The target was an Rrf2 family transcriptional regulator from Rhodobacterales.

Target sequence: MQLSKFTDYGLRVLMHLVAVSPDKVSVNRISEVFDISEHHVAKVASQLVKGGFVSSGRGRAGGLTLAQDPKLISIGAVVRHLSGDVPVAECFNTAGCDCRVFEQCGLRGPLYEAQKAFFAVLDKYTLETVVKERSLLRELLEPNCS

Starting minibinder sequence: GVYVMTIEEVIAEADRIMQGEMDERTVYLDRMKAFIFKDDDGDGVNIEMTAPDEEYEDGPQFLEEFDNLEEVREFLEEAYEEVN

The predicted pose of the binder on its target:
Amino acid sequence: MQLSKFTDYGLRVLMHLVAVSPDKVSVNRISEVFDISEHHVAKVASQLVKGGFVSSGRGRAGGLTLAQDPKLISIGAVVRHLSGDVPVAECFNTAGCDCRVFEQCGLRGPLYEAQKAFFAVLDKYTLETVVKERSLLRELLEPNCS
Amino acid sequence: GVYVMTIEEVIAEADRIMQGEMDERTVYLDRMKAFIFKDDDGDGVNIEMTAPDEEYEDGPQFLEEFDNLEEVREFLEEAYEEVN
């Protein structure tokens, strides 16, 4: 099983922001650091702002910062938000299940429980707990001559 | 030189995206680069604007979601004044 690129990028944005907090970081800088297109970073940042995880300032004081204390940012909540309503299986799609046998399908229960277990594990972690050494991560993310 | 868009022309591009004629577009307002893209959650539009690219410098950044073109105009005017 693999997280979507969108969700992966969102987690990388958040890790960058916690590492440099309270400094602001531009979309362009994140794009450069992680070698992710500026367009993808902008789209992910927009969703992180909508989710209340990130703030975006304007002008010369502009840039991205964390909107919450890292201790309050649940990894499970972030992944849920960035994954949206994409179901684990096609039969979980409320917009259209094409097969009538899926109404009696015994697989939906176990898959739903597996998905819940996945997020239950992620809910044990916060952004604070997954970024163990901010100063080391900051150094790796920002080029320095010294 | 290089043709740059007026605020009215940028608004027209945002309108085309809001109307579903395209999903995204990168344009220039004077010397600012504007990335305009469709709002995934509604009928609105997102705009990311950056100052002219300096290879060694993080320029100002503006990223905001809009539900209507009047808000887009207000944003573009603010971003233009802040950078210039």

However plausible, the structures and binding effects described here were all computed, not measured.

The first step made the swap Phe37→Glu in the binder's second strand, and the variant was predicted to bind far worse. The phenyl ring had rested against Ala42, Lys43 and Ser46 on a target helix, and with glutamate the binder could not be placed reliably. That patch probably needed a broad nonpolar cover, which a carboxylate could not supply even beside a lysine.

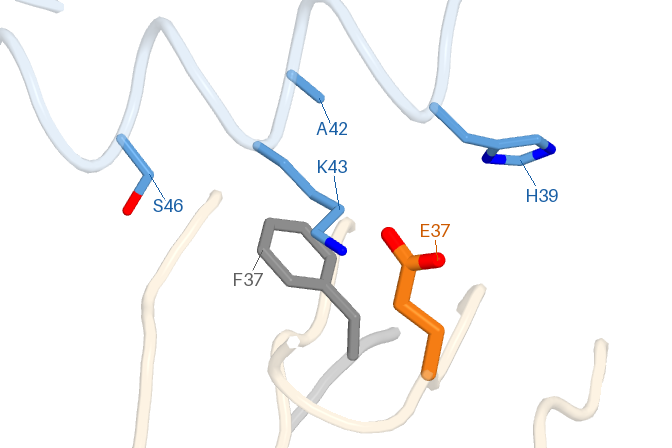
Phe37→Glu, with the old side chain in gray, the new one in orange, and target His39, Ala42, Lys43 and Ser46 in blue. These views use one predicted model apiece and draw its polar contacts as dashes; the discussion ignores those that don't recur across predictions.

Step two, again from the starting design, combined Phe37→Met with Glu64→Asp in the fourth strand and was predicted to be very harmful. No dependable complex emerged. Methionine was nonpolar but offered the target helix no flat ring, while the shorter aspartate may have strained the salt bridge that Glu64 had made with target Arg58. Either swap could have been responsible.

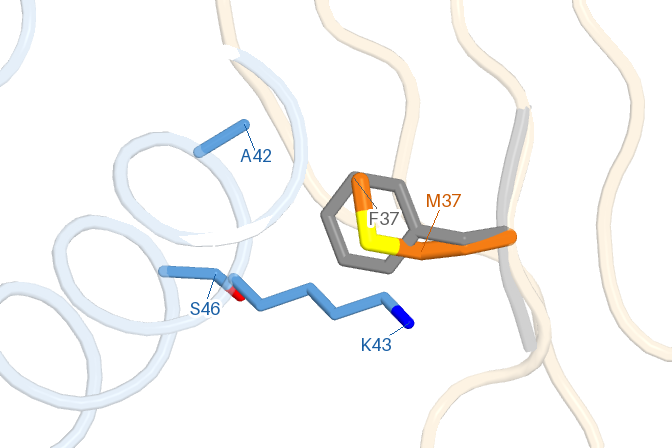
Phe37→Met laid onto the earlier design's pose, beside target Ala42, Lys43 and Ser46.

In step three, Phe35→Gln in the second strand was predicted to be very harmful. Phe35 had covered target His39, Ala42 and Lys43, alongside binder Phe37. The variant had no well-defined binding position, suggesting that a flexible polar amide could not replace the ring's packing.

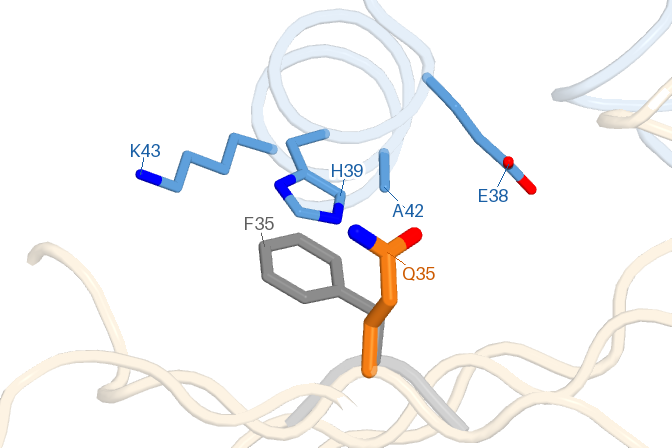
Phe35→Gln laid onto the earlier design's pose, near target His39, Ala42 and Lys43.

Step four paired Glu24→Phe in the first strand with Leu63→Phe in the fourth, and the result was predicted to bind far worse. Glu24 had formed a salt bridge with target Lys43, and Leu63 had fitted against target Ala45 with a backbone hydrogen bond to target Ser56. Lost charge pairing or crowding could explain why no reliable complex was found. The starting sequence remained the working design.

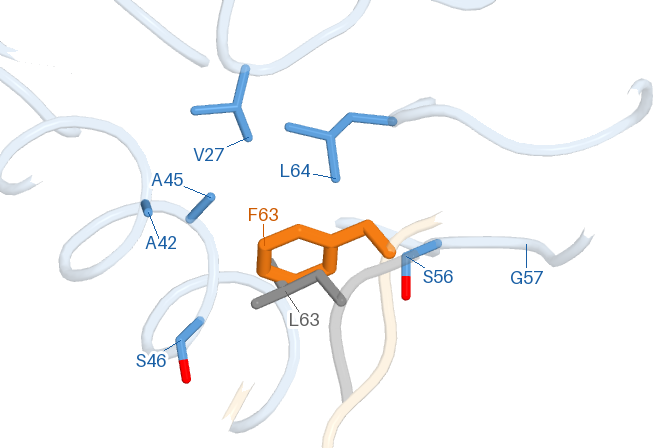
Leu63→Phe among target Val27, Ala42, Ala45, Ser46 and Ser56.

Step five brought together Glu48→Asn in the third strand, Glu64→Leu in the fourth and Phe75→Trp in the second helix, a set predicted to be helpful. Asn48 kept the packing against target Val27 and Ala42 without holding a negative charge near target Glu38. Leu64 gave up the salt bridge to target Arg58, and Trp75 only grazed that arginine, against which Phe75 had packed. Elsewhere, binder Gln61 gained a backbone hydrogen bond with target Gly63, while binder Asp41 and Pro60 lost contacts. Relief of charge repulsion was a plausible benefit, though no swap was tested alone. All three entered the working design.

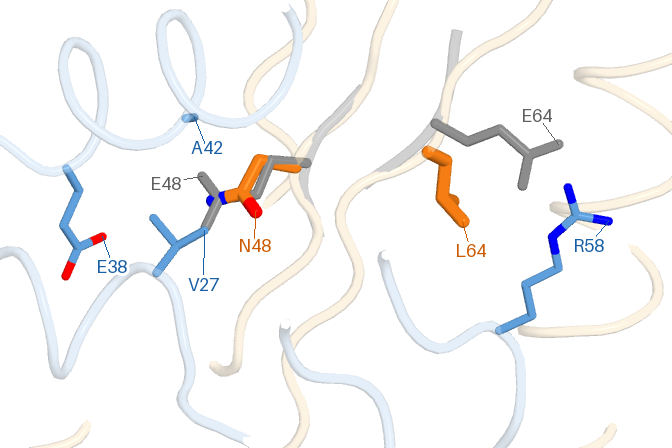
Glu48→Asn and Glu64→Leu with target Val27, Glu38, Ala42 and Arg58.

With Gln61→Leu and Phe62→Val, both in the fourth strand, the binder of step six was predicted to bind far worse. Gln61 had hydrogen-bonded to the backbone of target Val27, and Phe62 had lain along the target loop from Arg58 to Gly62. Leucine lacked the amide and valine the ring's reach, and either loss might explain the variant's uncertain placement.

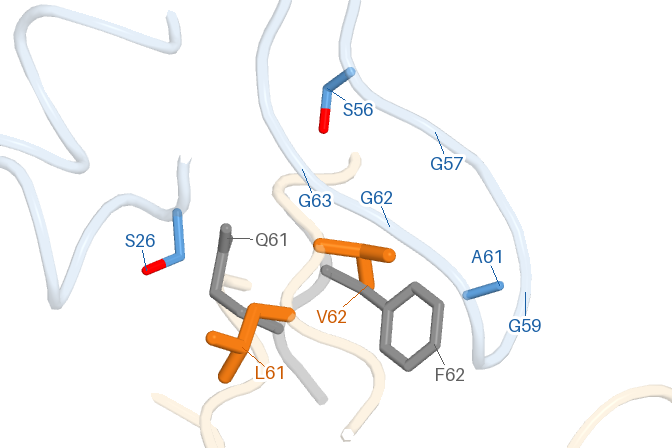
Gln61→Leu and Phe62→Val near target Ser26, Gly59, Gly62 and Gly63.

Step seven joined Phe35→Gln to the loop swap Asp40→Arg and was predicted to be very harmful. Asp40 had only brushed target Gln47. The complex could not be modelled with confidence, and loss of the Phe35 ring, already damaging alone, was the likelier cause.

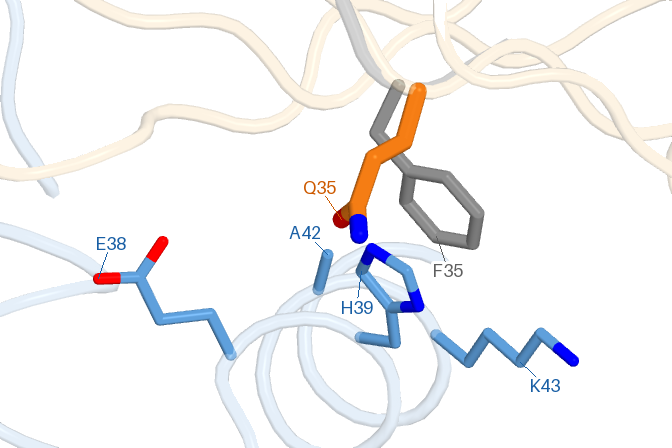
Phe35→Gln superimposed on the earlier design's pose, with target Glu38, His39, Ala42 and Lys43.

Step eight, Asp39→Trp in the same binder loop, was predicted to be harmful. Tryptophan reached target Phe6, Lys43 and Gln47, but the aspartate's salt bridge with target Lys50 was gone. At this position, charge pairing appeared to be worth more than added packing, and Asp39 stayed.

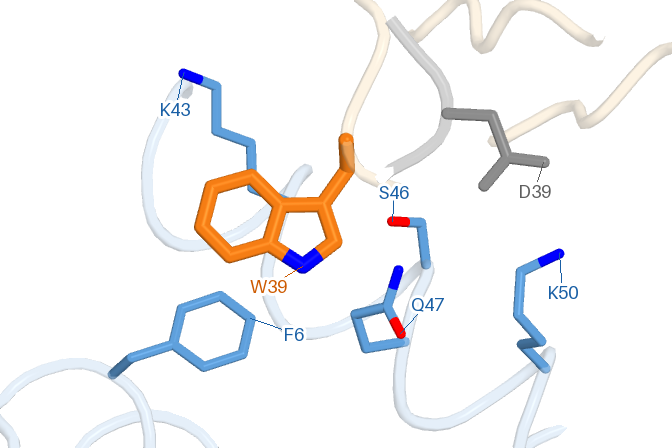
Asp39→Trp amid target Phe6, Lys43, Gln47 and Lys50.

The ninth step made Glu24→Ala, Phe35→Trp and Phe37→Val across the first two strands, giving a variant predicted to bind far worse. It removed the salt bridge to target Lys43 and resized both side chains lying over target Ala42 and Lys43. With three changes and no trustworthy model of the complex, tryptophan at binder position 35 could not be judged separately.

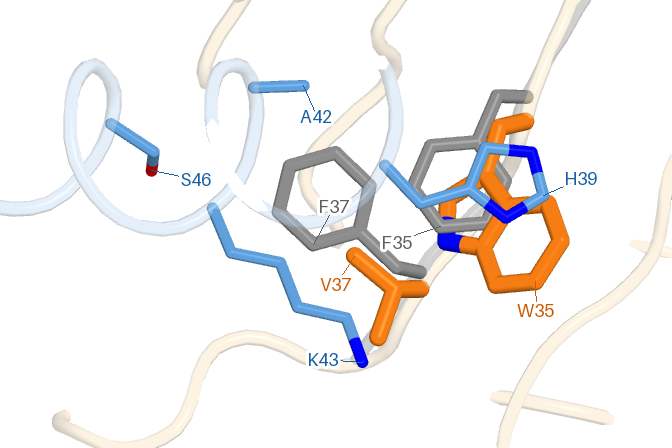
Phe35→Trp and Phe37→Val laid onto the earlier design's pose, against target His39, Ala42, Lys43 and Ser46.

Gln61→Met, the single swap of step ten, was predicted to be very harmful. Glutamine had nestled against target Ser26 and Val27 and hydrogen-bonded to the latter's backbone. Methionine, similar in length but without an amide, left the binder with no settled position, suggesting that this site needed hydrogen bonding as well as shape.

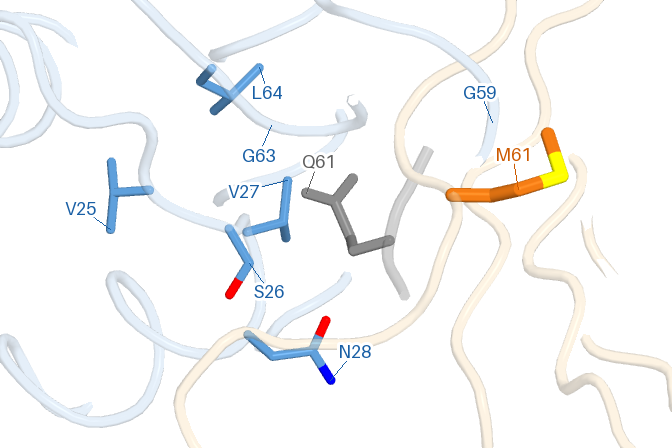
Gln61→Met beside target Ser26, Val27, Asn28 and Gly63.

Step eleven made Phe62→Trp in the fourth strand, and the binder was predicted to bind better. Like phenylalanine, tryptophan lay against target Arg58 and Gly62, but it also hydrogen-bonded to the target backbone at Arg58 and Gly59. Glycine-rich loops leave their backbone accessible, which probably suited a broad ring carrying its own hydrogen bond donor. Trp62 joined the working design.

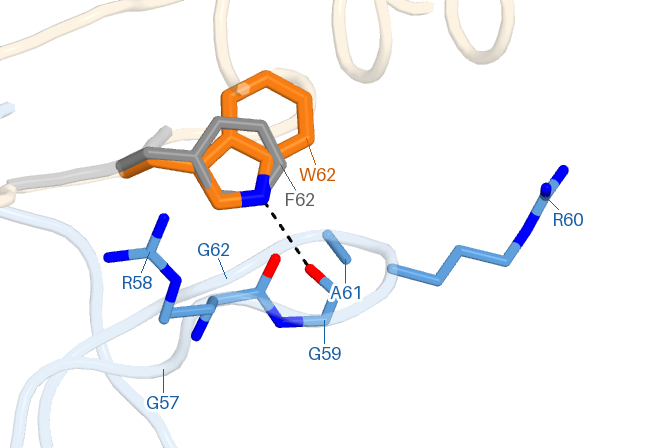
Phe62→Trp along the target loop from Gly57 to Gly62.

Step twelve combined Lys33→Trp and Phe35→Ser in the second strand with Leu64→Gln in the fourth, and was predicted to be very harmful. Lys33 had paired with target Glu38, Phe35 had covered the target helix, and Leu64 had by now settled against target Arg58. No credible binding arrangement remained. The earlier swaps at position 35 pointed to the missing ring, without clearing the other two changes.

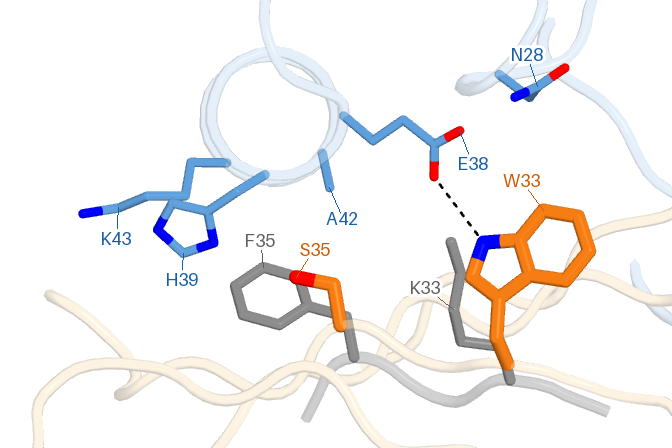
Phe35→Ser and Lys33→Trp near target Glu38, His39, Ala42 and Lys43.

In step thirteen, Phe37→Trp and Asn48→Tyr, on neighbouring strands, were together predicted to be helpful. Trp37 covered the same target residues, Ala42, Lys43 and Ser46, with a larger ring. Tyr48 retained contact with target Val27 and Ala42 and added packing and a hydrogen bond to target Glu38, which lost its salt bridge with binder Lys33. Binder Asn46 also gained a hydrogen bond to target Lys50. Fuller coverage of the helix may have outweighed the lost bridge, though the share of each swap was unknown. Both were carried forward.

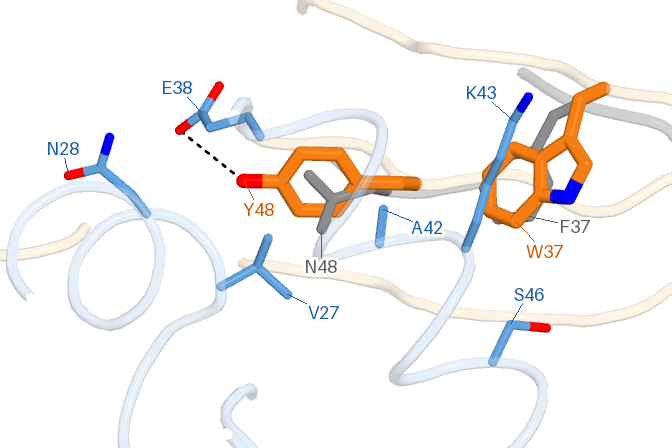
Asn48→Tyr and Phe37→Trp with target Val27, Glu38, Ala42, Lys43 and Ser46.

Tyr48→Leu and Gln61→Tyr made up step fourteen, whose variant was predicted to bind far worse. Leu48 still touched target Val27 and Ala42 but no longer reached target Glu38. Tyr61 hydrogen-bonded to the target backbone at Gly63 and Leu64 instead of Val27. The new bonds apparently did not compensate, in keeping with the other replacements of Gln61, although Leu48 may have shared the blame.

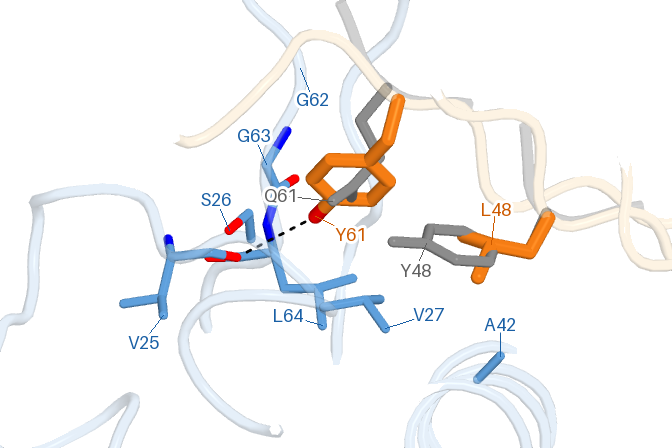
Gln61→Tyr and Tyr48→Leu among target Ser26, Val27, Ala42, Gly63 and Leu64.

Step fifteen, Phe35→Glu with Trp62→Lys, was predicted to be very harmful. Phe35 had leaned on target His39 and Lys43, and Trp62 on target Arg58 and Gly59. With both rings exchanged for charged chains, the binder's placement became unreliable. Lost packing was a likely cause, and the new lysine may also have been repelled by the target loop's arginines.

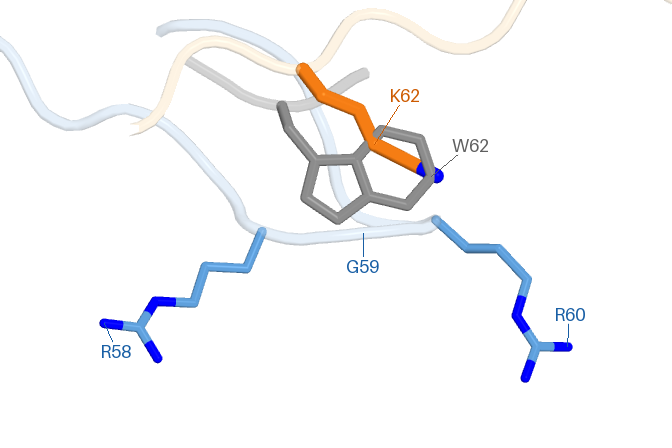
Trp62→Lys beside target Arg58, Gly59 and Arg60.

In step sixteen, Arg25→Gln in the first strand and Ala34→Met in the second were predicted to be harmless, leaving binding about the same. Neither position made a lasting contact with the target before or after. A hydrogen bond appeared between binder Asp58 and target Ser26 without evident benefit, and the swaps were not kept.

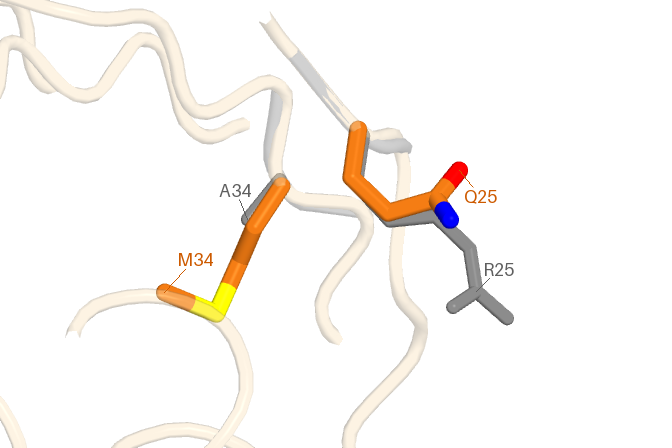
Arg25→Gln and Ala34→Met, with no target residue close enough to be drawn.

Step seventeen made Glu65→Gln in the fourth strand and Trp75→Phe in the second helix, and the binder was predicted to bind better. Gln65 lost the glutamate's contact with target Lys50, while the restored Phe75 lightly touched target Arg58, where Trp75 had no longer made steady contact. Binder Asp58 gained a hydrogen bond to target Ser26, and binder Asn46 lost its bond to target Lys50. These contacts did not explain the gain. Both swaps were retained.

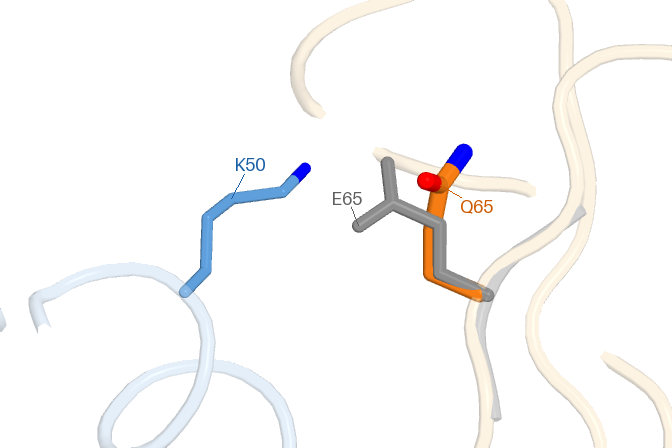
Glu65→Gln next to target Lys50.

This working design was the best of the series and was predicted to bind far better than the start, from which it differed by Phe37→Trp, Glu48→Tyr, Phe62→Trp, Glu64→Leu and Glu65→Gln.

Final sequence: GVYVMTIEEVIAEADRIMQGEMDERTVYLDRMKAFIWKDDDGDGVNIYMTAPDEEYEDGPQWLLQFDNLEEVREFLEEAYEEVN

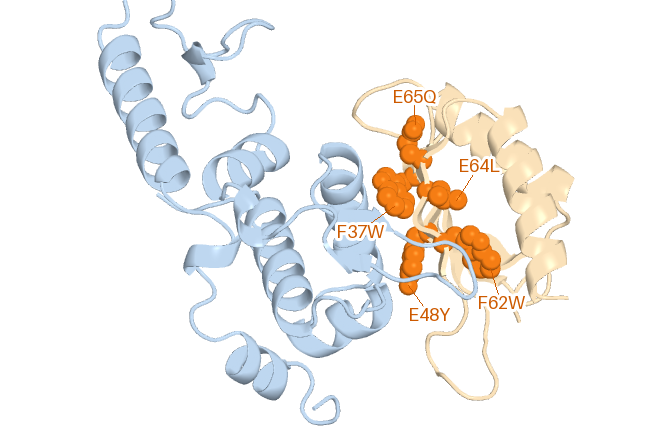
The whole final complex, with the target in pale blue, the binder in pale orange and the side chains that differ from the start as orange spheres.

Against this target, the predictions favored aromatic side chains over the helix running through target His39, Ala42, Lys43 and Ser46: phenylalanine at binder position 35, and tryptophan at 37 together with tyrosine at 48. On the binder's fourth strand they favored glutamine at 61, to bond with the backbone of target Val27, and tryptophan at 62, to lie along target Arg58 and Gly59. Around this core, binder Glu24, Asp39 and Glu78 paired with target Lys43, Lys50 and Arg58 respectively, though only Asp39 was tested alone. The predictions argued against non-aromatic residues at binder positions 35, 37 and 62, against replacing Gln61, against trading the charge of Asp39 for bulk and, more tentatively, against an acid at position 48 facing target Glu38.